# Mutational analysis of a nanobody designed against a Leptospira DUF6968 domain-containing protein

The target was a DUF6968 domain-containing protein from Leptospira: MIEKQFKLGTVIAERELFFQSKNKKQKIIVKIGKPKYLQKPDDCWYCPIQITGIGSQKIRAVYGVDSMQSLQLAIKMIIIDLSHFQKTQPGKLTWLGQERKVISKIFLVSNATL

The starting binder was a nanobody, numbered sequentially along its chain: QVQLQESGGGLVQPGGSLRLSCAASGTIFRLNAVGWYRQAPGKERELVASIFALGGPNYAESVEGRFTISRDNVKNTLYLQMNSLKPEDTAMYYCRDKSKKSWGQGTQVTVSS

Structure prediction before any mutation:
């Protein structure tokens, strides 16, 4: 079974987070790469992402019908991965020195602020 | 190792229906982009329908409104419901995880009167 290899490429966004457990503080870096076209026969787009400090650290491809959708879904995948980690590990996820219990709130803008 | 196996093909008359299945072992479809593809004799393999891990389904123009891709996470199975079949739908049909390079054996669909 041969897997496609994806590169992060040009990083277009990143965020530093920390996971604080009883005895340690663990740095987490989230990176989003520039969406790229995946040629026929797949004929779609993917947005490479990488989360270091938890899990496998592998570069992952998040697919969409166009570059905009692949980016939107990449942000959703990051929220899902971090939320899963937060729920399955004892500790607190922090951003800007504050505990963040609802991960989507630090990645998504509410309609009230637009 | 993740392996995908196609089934459900056969001979059907124009206007008929078939449901293709793609059984997976050792994979969690919710995390990957998957799709159905087809290849008619003498033609290039083409995308028929995709379902992305977090997005909704997407279809080739030639099958939109007639085919429906769906996923059953309990059975870990991908489906392609094909309605209003036409002779031009005759092809070998493949399912695939877009993160992989390899193809399965496929399942033949033949639409003939």

Every structure and binding effect described here was computed, and none was measured.

## Trial 1. G55F and S99N

G55F and S99N left the nanobody a stronger predicted binder than the starting design, and the variant became the reference for comparison. In CDR2, G55 had only grazed target L73, whereas F55 laid a ring against L73 and Q69. In CDR3, N99 exchanged a backbone hydrogen bond with target K4 for light contact with F6, A61 and Y63, and binder K98 lost its bond to the target D42 backbone. The added nonpolar contact may have outweighed these losses.

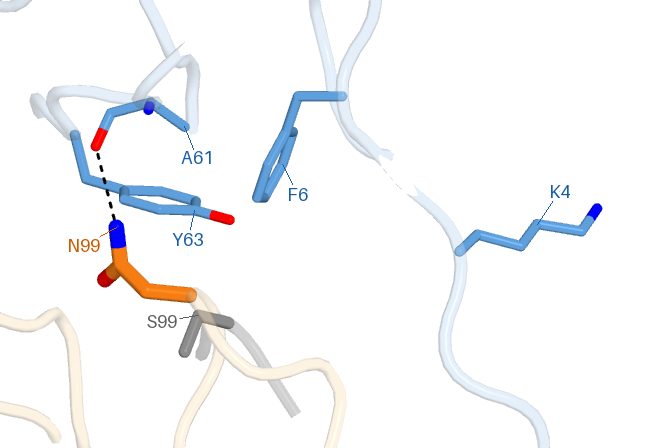
S99N near target K4, F6, A61 and Y63, with the old side chain gray, the new one orange and target residues blue. These views use one predicted model apiece and draw its polar contacts as dashes; the discussion ignores those that don't recur across predictions.

## Trial 2. L54V and K101M

Relative to the reference, L54V and K101M made the nanobody a poorer predicted binder and were discarded. L54 in CDR2 had rested on the target helix at L73 and K76, but V54 only brushed I80. In CDR3, M101 touched target K4 as lysine had, suggesting that valine's shorter reach was the greater cost.

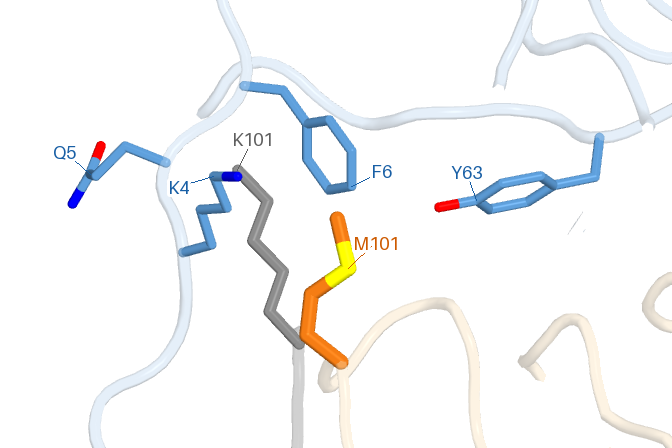
K101M beside target K4, Q5, F6 and Y63.

## Trial 3. L54P and N99Q

L54P and N99Q probably impaired binding, according to the predictions, and were not kept. No reliable complex emerged. Proline may have distorted CDR2 where L54 had met target L73 and K76, while glutamine lengthened a side chain lying near target Y63.

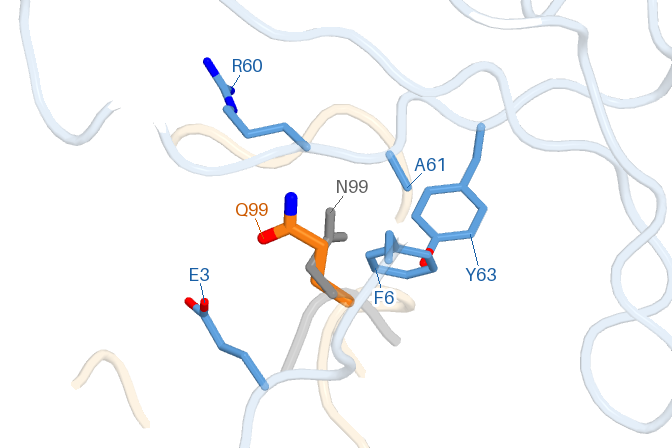
N99Q among target E3, F6, R60, A61 and Y63.

## Trial 4. L31Y, G56Y and K101E

In the L31Y, G56Y and K101E variant, the predicted hold on the target was weaker, so the reference stood. Y31 in CDR1 reached target M77 and I80, and Y56 in CDR2 reached Q69 and L73, both from previously idle positions. E101 formed a salt bridge with target K4. However, binder L54 lost target L73 and binder F55 lost target Q69. These exchanges did not clearly explain the decline.

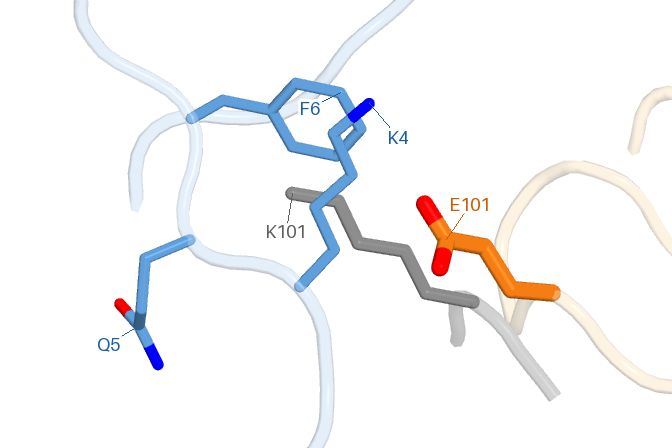
K101E beside target K4, Q5 and F6.

## Trial 5. F52N and N58Y

Introducing F52N and N58Y brought a large decline in predicted binding, and both were rejected. The variant could not be placed with confidence. F52 in CDR2 had covered target Y63, G64 and V65, while N58 had only skimmed V65. Glycine leaves a flat surface suited to a ring, which a small, polar asparagine would probably cover poorly.

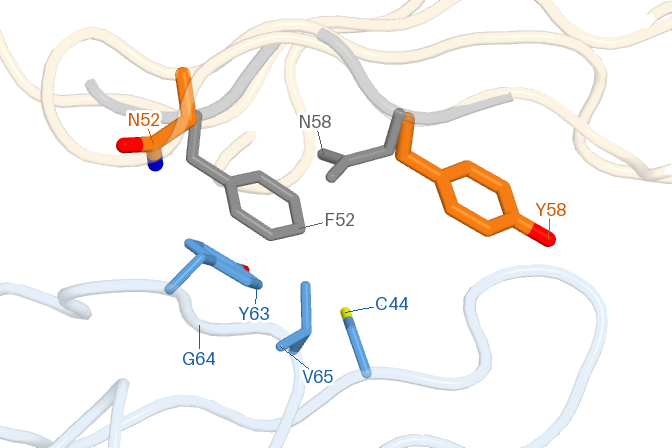
F52N and N58Y laid onto the earlier pose, with target C44, Y63, G64 and V65.

## Trial 6. A33V, F52Y and F55Y

A33V, F52Y and F55Y left the nanobody a far weaker predicted binder, and none was retained. The pose was uncertain. A33 in CDR1 had sat against target Y63, where a branched valine may not have fitted. The tyrosines also added hydroxyls to rings that had covered target Y63 to V65 and the helix at Q69 and L73.

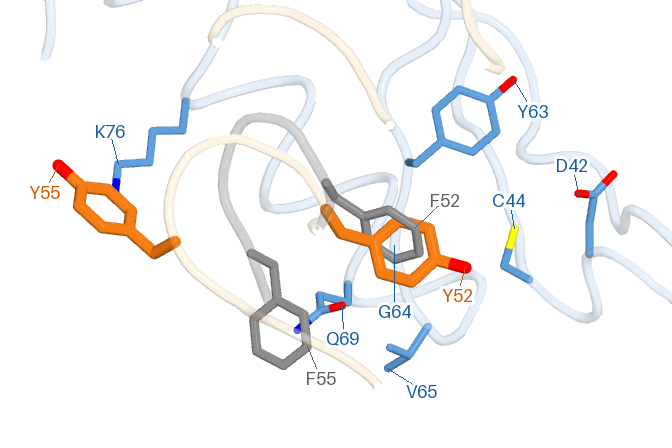
F55Y and F52Y laid onto the earlier pose, with target C44, Y63, G64, V65 and Q69.

## Trial 7. A33P and R96P

Compared with the reference, A33P and R96P made the nanobody a much poorer predicted binder and were dropped. No dependable pose was found. A33 had contacted target Y63, and R96, at the base of CDR3, had lightly touched target D42. Proline lacks a backbone hydrogen-bond donor and may have disrupted the strands supporting both loops.

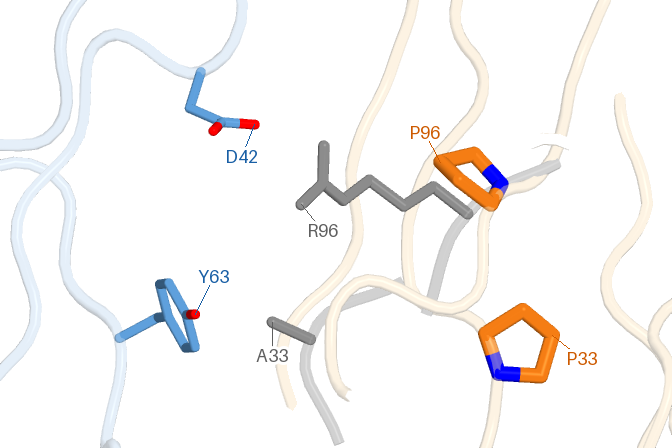
A33P and R96P laid onto the earlier pose, with target D42 and Y63.

## Trial 8. A33G and F52I

A33G and F52I probably weakened binding, as modelled, and were not adopted. Without its methyl group, G33 hardly reached target Y63. I52 met target Q69 and L73 instead of Y63, G64 and V65. Both changes thus drew contact away from Y63, suggesting that shape mattered here as well as hydrophobicity.

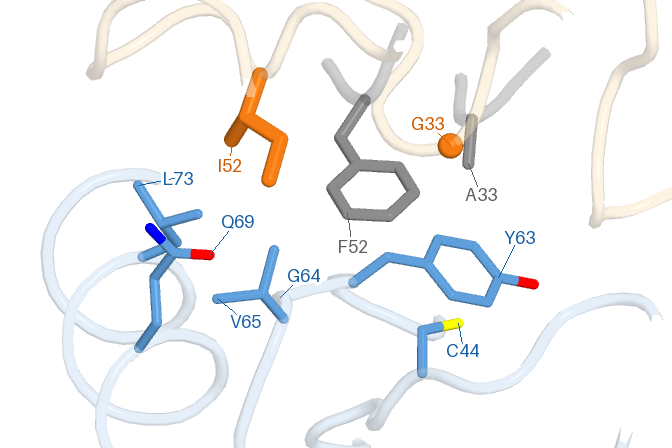
F52I and A33G with target Y63, G64, V65, Q69 and L73.

## Trial 9. A33L, F52N and F55T

With A33L, F52N and F55T, the predicted hold on the target was far weaker, and the reference was unchanged. The complex could not be modelled reliably. Leucine may have crowded target Y63, while the other mutations removed the rings that had covered the target's Y63 strand and L73 helix.

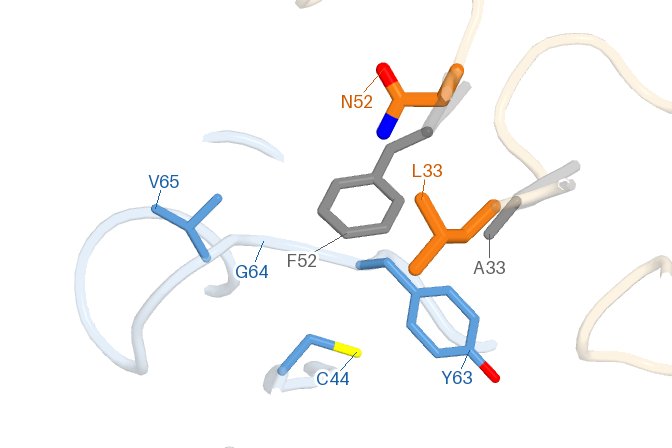
F52N and A33L laid onto the earlier pose, with target C44, Y63, G64 and V65.

## Trial 10. A53L, N58R and K98I

Introducing A53L, N58R and K98I produced no appreciable shift in predicted binding, so the reference was kept. In CDR2, L53 reached target M77 where alanine had made no steady contact, and R58 hydrogen-bonded to the backbone of target D42 and D43. In CDR3, I98 still touched target D42 and Y63 and gained a backbone bond to K4. Losing a positive charge beside D42 may have offset these gains.

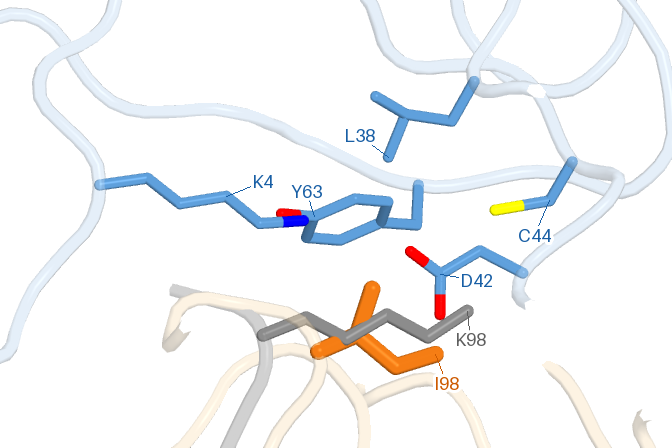
K98I among target K4, L38, D42, C44 and Y63.

## Trial 11. L54M, K101L and S102L

L54M, K101L and S102L left the nanobody a weaker predicted binder and were set aside. L54 had contacted target L73 and K76, while K101 and S102 had lain near target K4 and M1, respectively. Without a trustworthy pose for the variant, the contacts offered no explanation.

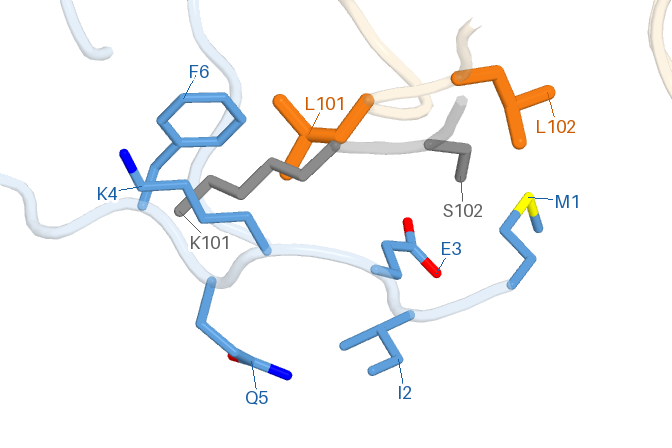
K101L and S102L beside target residues M1 to F6.

## Trial 12. A53L, G56Y and N58R

Relative to the reference, A53L, G56Y and N58R made the nanobody a better predicted binder, and all were carried forward. L53 and Y56, at previously idle positions, settled against target L73 and K76, with Y56 also hydrogen-bonding to K76. R58 met target V65 more fully, and binder N32 gained a bond to the target A61 backbone. Although binder L54 and F55 lost helix contacts, the new side chains may have covered that largely nonpolar face better.

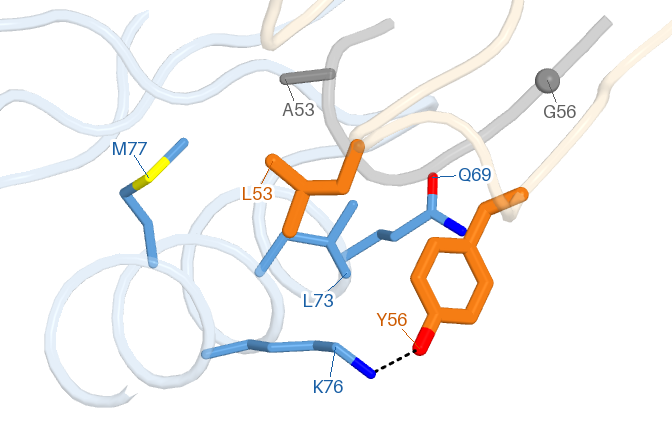
A53L and G56Y against target Q69, L73, K76 and M77.

## Trial 13. N32F, R96K and K100L

N32F, R96K and K100L probably impaired binding severely, by the predictions, and were discarded. In CDR1, F32 kept contact with target M77 but lost Y63 and the bond to A61. In CDR3, K96 lost the salt bridge with target D42 while remaining near the like-charged K4, and L100 touched target E3 without pairing with its charge. The lost polar interactions plausibly explained the decline.

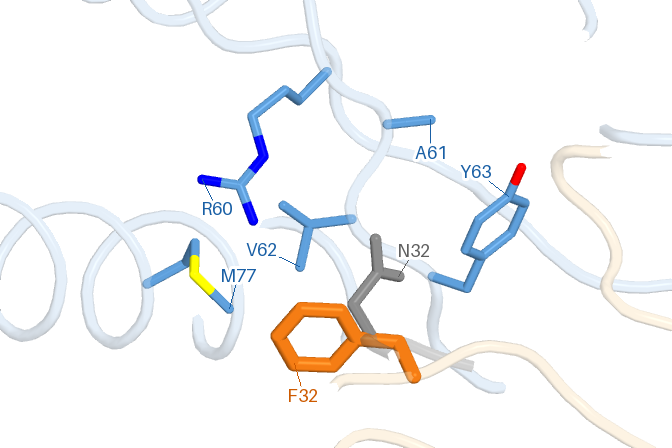
N32F near target R60, A61, V62, Y63 and M77.

## Trial 14. L53E, K100Q and S102G

In the L53E, K100Q and S102G variant, the predicted hold was much weaker, and the reference stayed. E53 formed a salt bridge with target K76 but placed a charge against nonpolar L73. Q100 gave up the bridge with target E3 for contact with M1, and G102 lost a faint contact with target I2. Binder Y37 and Y56 also lost contacts, for which the new bridge apparently did not compensate.

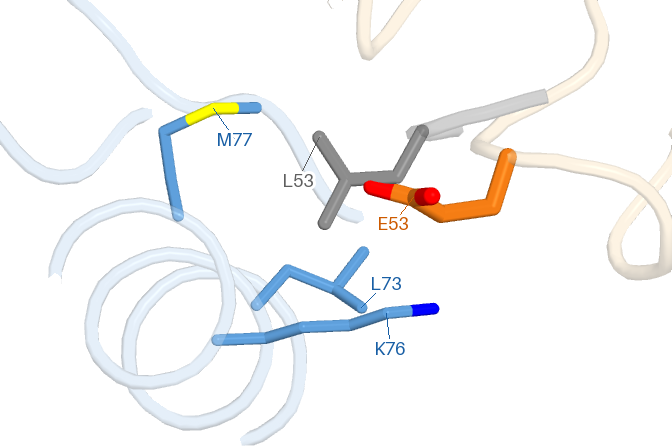
L53E against target L73, K76 and M77.

## Trial 15. A33S, F52Y and L53P

Introducing A33S, F52Y and L53P lowered predicted binding, and none was kept. S33 and Y52 still met target Y63, but Y52 exchanged target L73 for C44, and P53 touched M77 instead of L73 and K76. Binder K98 and K100 lost their salt bridges with target D42 and E3, suggesting that the disturbance had spread to CDR3.

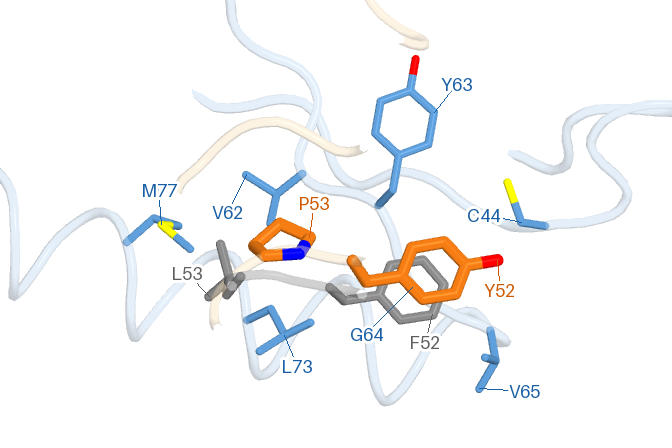
F52Y and L53P with target C44, Y63, G64, V65, L73 and M77.

## Trial 16. F52W, K100T and S102N

F52W, K100T and S102N left the nanobody a far weaker predicted binder and were rejected. W52 gained target C44 but lost V65 and L73. T100 lost the salt bridge with target E3, although N102 bonded to the target I2 backbone. Framework Y37 parted from target P41 and D42, and binder R30 approached the like-charged target R60. The larger ring may have unseated the binder.

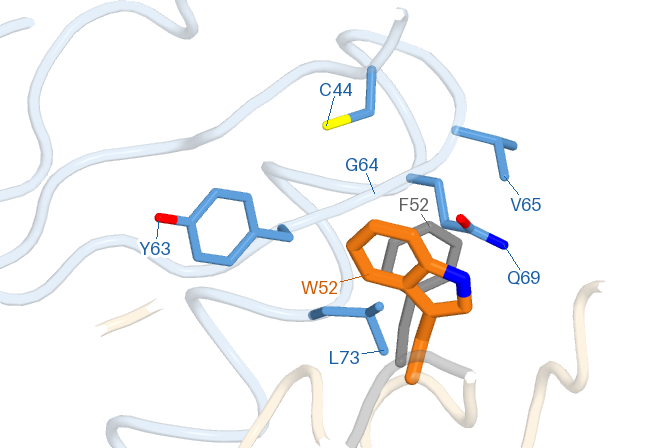
F52W with target C44, Y63, G64, V65, Q69 and L73.

## Trial 17. V34M and K101E

Against the reference, V34M and K101E made the nanobody a roughly equivalent predicted binder and were not adopted. Position 34 in CDR1 made no steady contact before or after. E101 lost lysine's backbone pairing with target I2 and only grazed K4 and F6. The pose shifted, and new contacts, including binder Y56 with target V65, may have balanced the losses.

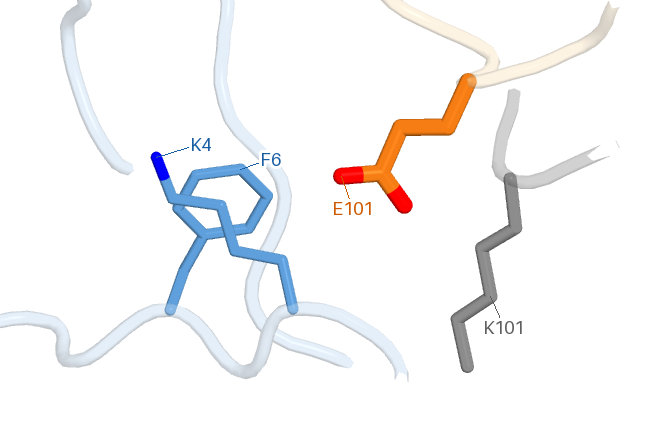
K101E with target K4 and F6, the old binder laid onto the new pose.

## Trial 18. F29I, L31Y and F55G

F29I, L31Y and F55G probably improved binding greatly, as computed, and the variant became the reference. Y31 reached target M77 and I80, where leucine had made no steady contact, and binder L53 also gained I80. Binder N32 and Y56 lost hydrogen bonds. Positions 29 and 55 lacked steady contacts before and after, though restoring G55 may have relaxed CDR2. Wider coverage of the helix plausibly helped, but Y31 had made the same contacts in the weaker variant of trial 4, so its benefit seemed to depend on context.

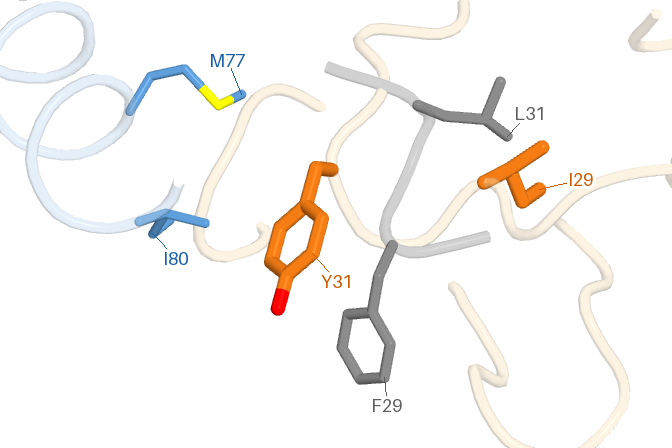
L31Y and F29I with target M77 and I80, the old binder laid onto the new pose.

## Trial 19. R96G and N99Y

With R96G and N99Y, the predicted hold on the target was far weaker, and both were discarded. No reliable pose remained. Glycine could not replace the salt bridge between R96 and target D42, and tyrosine may have been too bulky where N99 had hydrogen-bonded to target Y63 and the K4 backbone.

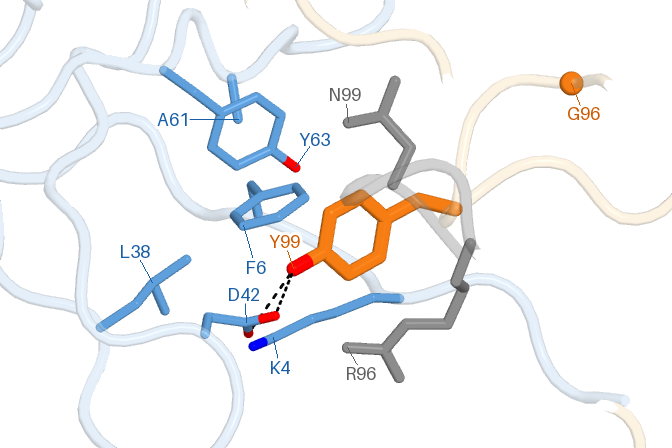
N99Y and R96G with target K4, F6, D42, A61 and Y63.

## What the predictions favored

The best design came from trial 18 and was predicted to bind far better than the start. It carried F29I, L31Y, A53L, G56Y, N58R and S99N: QVQLQESGGGLVQPGGSLRLSCAASGTIIRYNAVGWYRQAPGKERELVASIFLLGYPRYAESVEGRFTISRDNVKNTLYLQMNSLKPEDTAMYYCRDKNKKSWGQGTQVTVSS

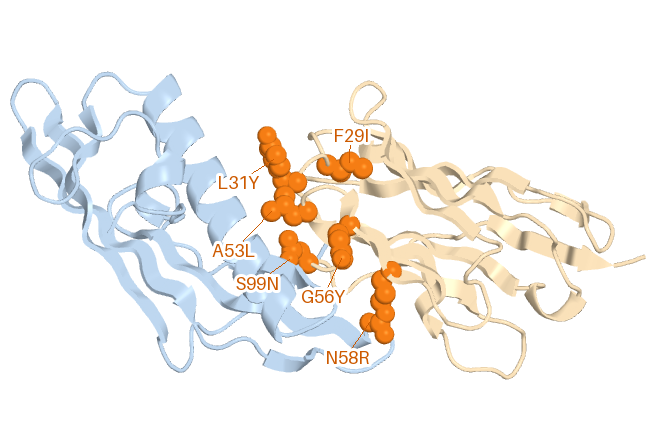
The final complex, with the target pale blue, the binder pale orange and side chains differing from the start as orange spheres.

Since no mutation was tested alone, each preference was an inference. The predictions favored hydrophobic coverage of the target helix at L73, K76, M77 and I80, supplied by binder Y31, L53 and L54. On the target strand from Y63 to V65, they favored a small alanine at binder position 33 and a phenylalanine at 52; every variant replacing either fared worse.

The target's acidic residues suited long, positive side chains: binder R96 and K98 paired with D42, R58 with D43, and K100 with E3. Binder N99 and K101 formed backbone bonds with the target's N-terminal segment, while framework Y37 and W103 rested on target P41.

The predictions argued against prolines at these contact positions, a charge at binder position 53, and replacing L54, R96 or K100. They also argued against side chains larger than asparagine at position 99, beside target Y63.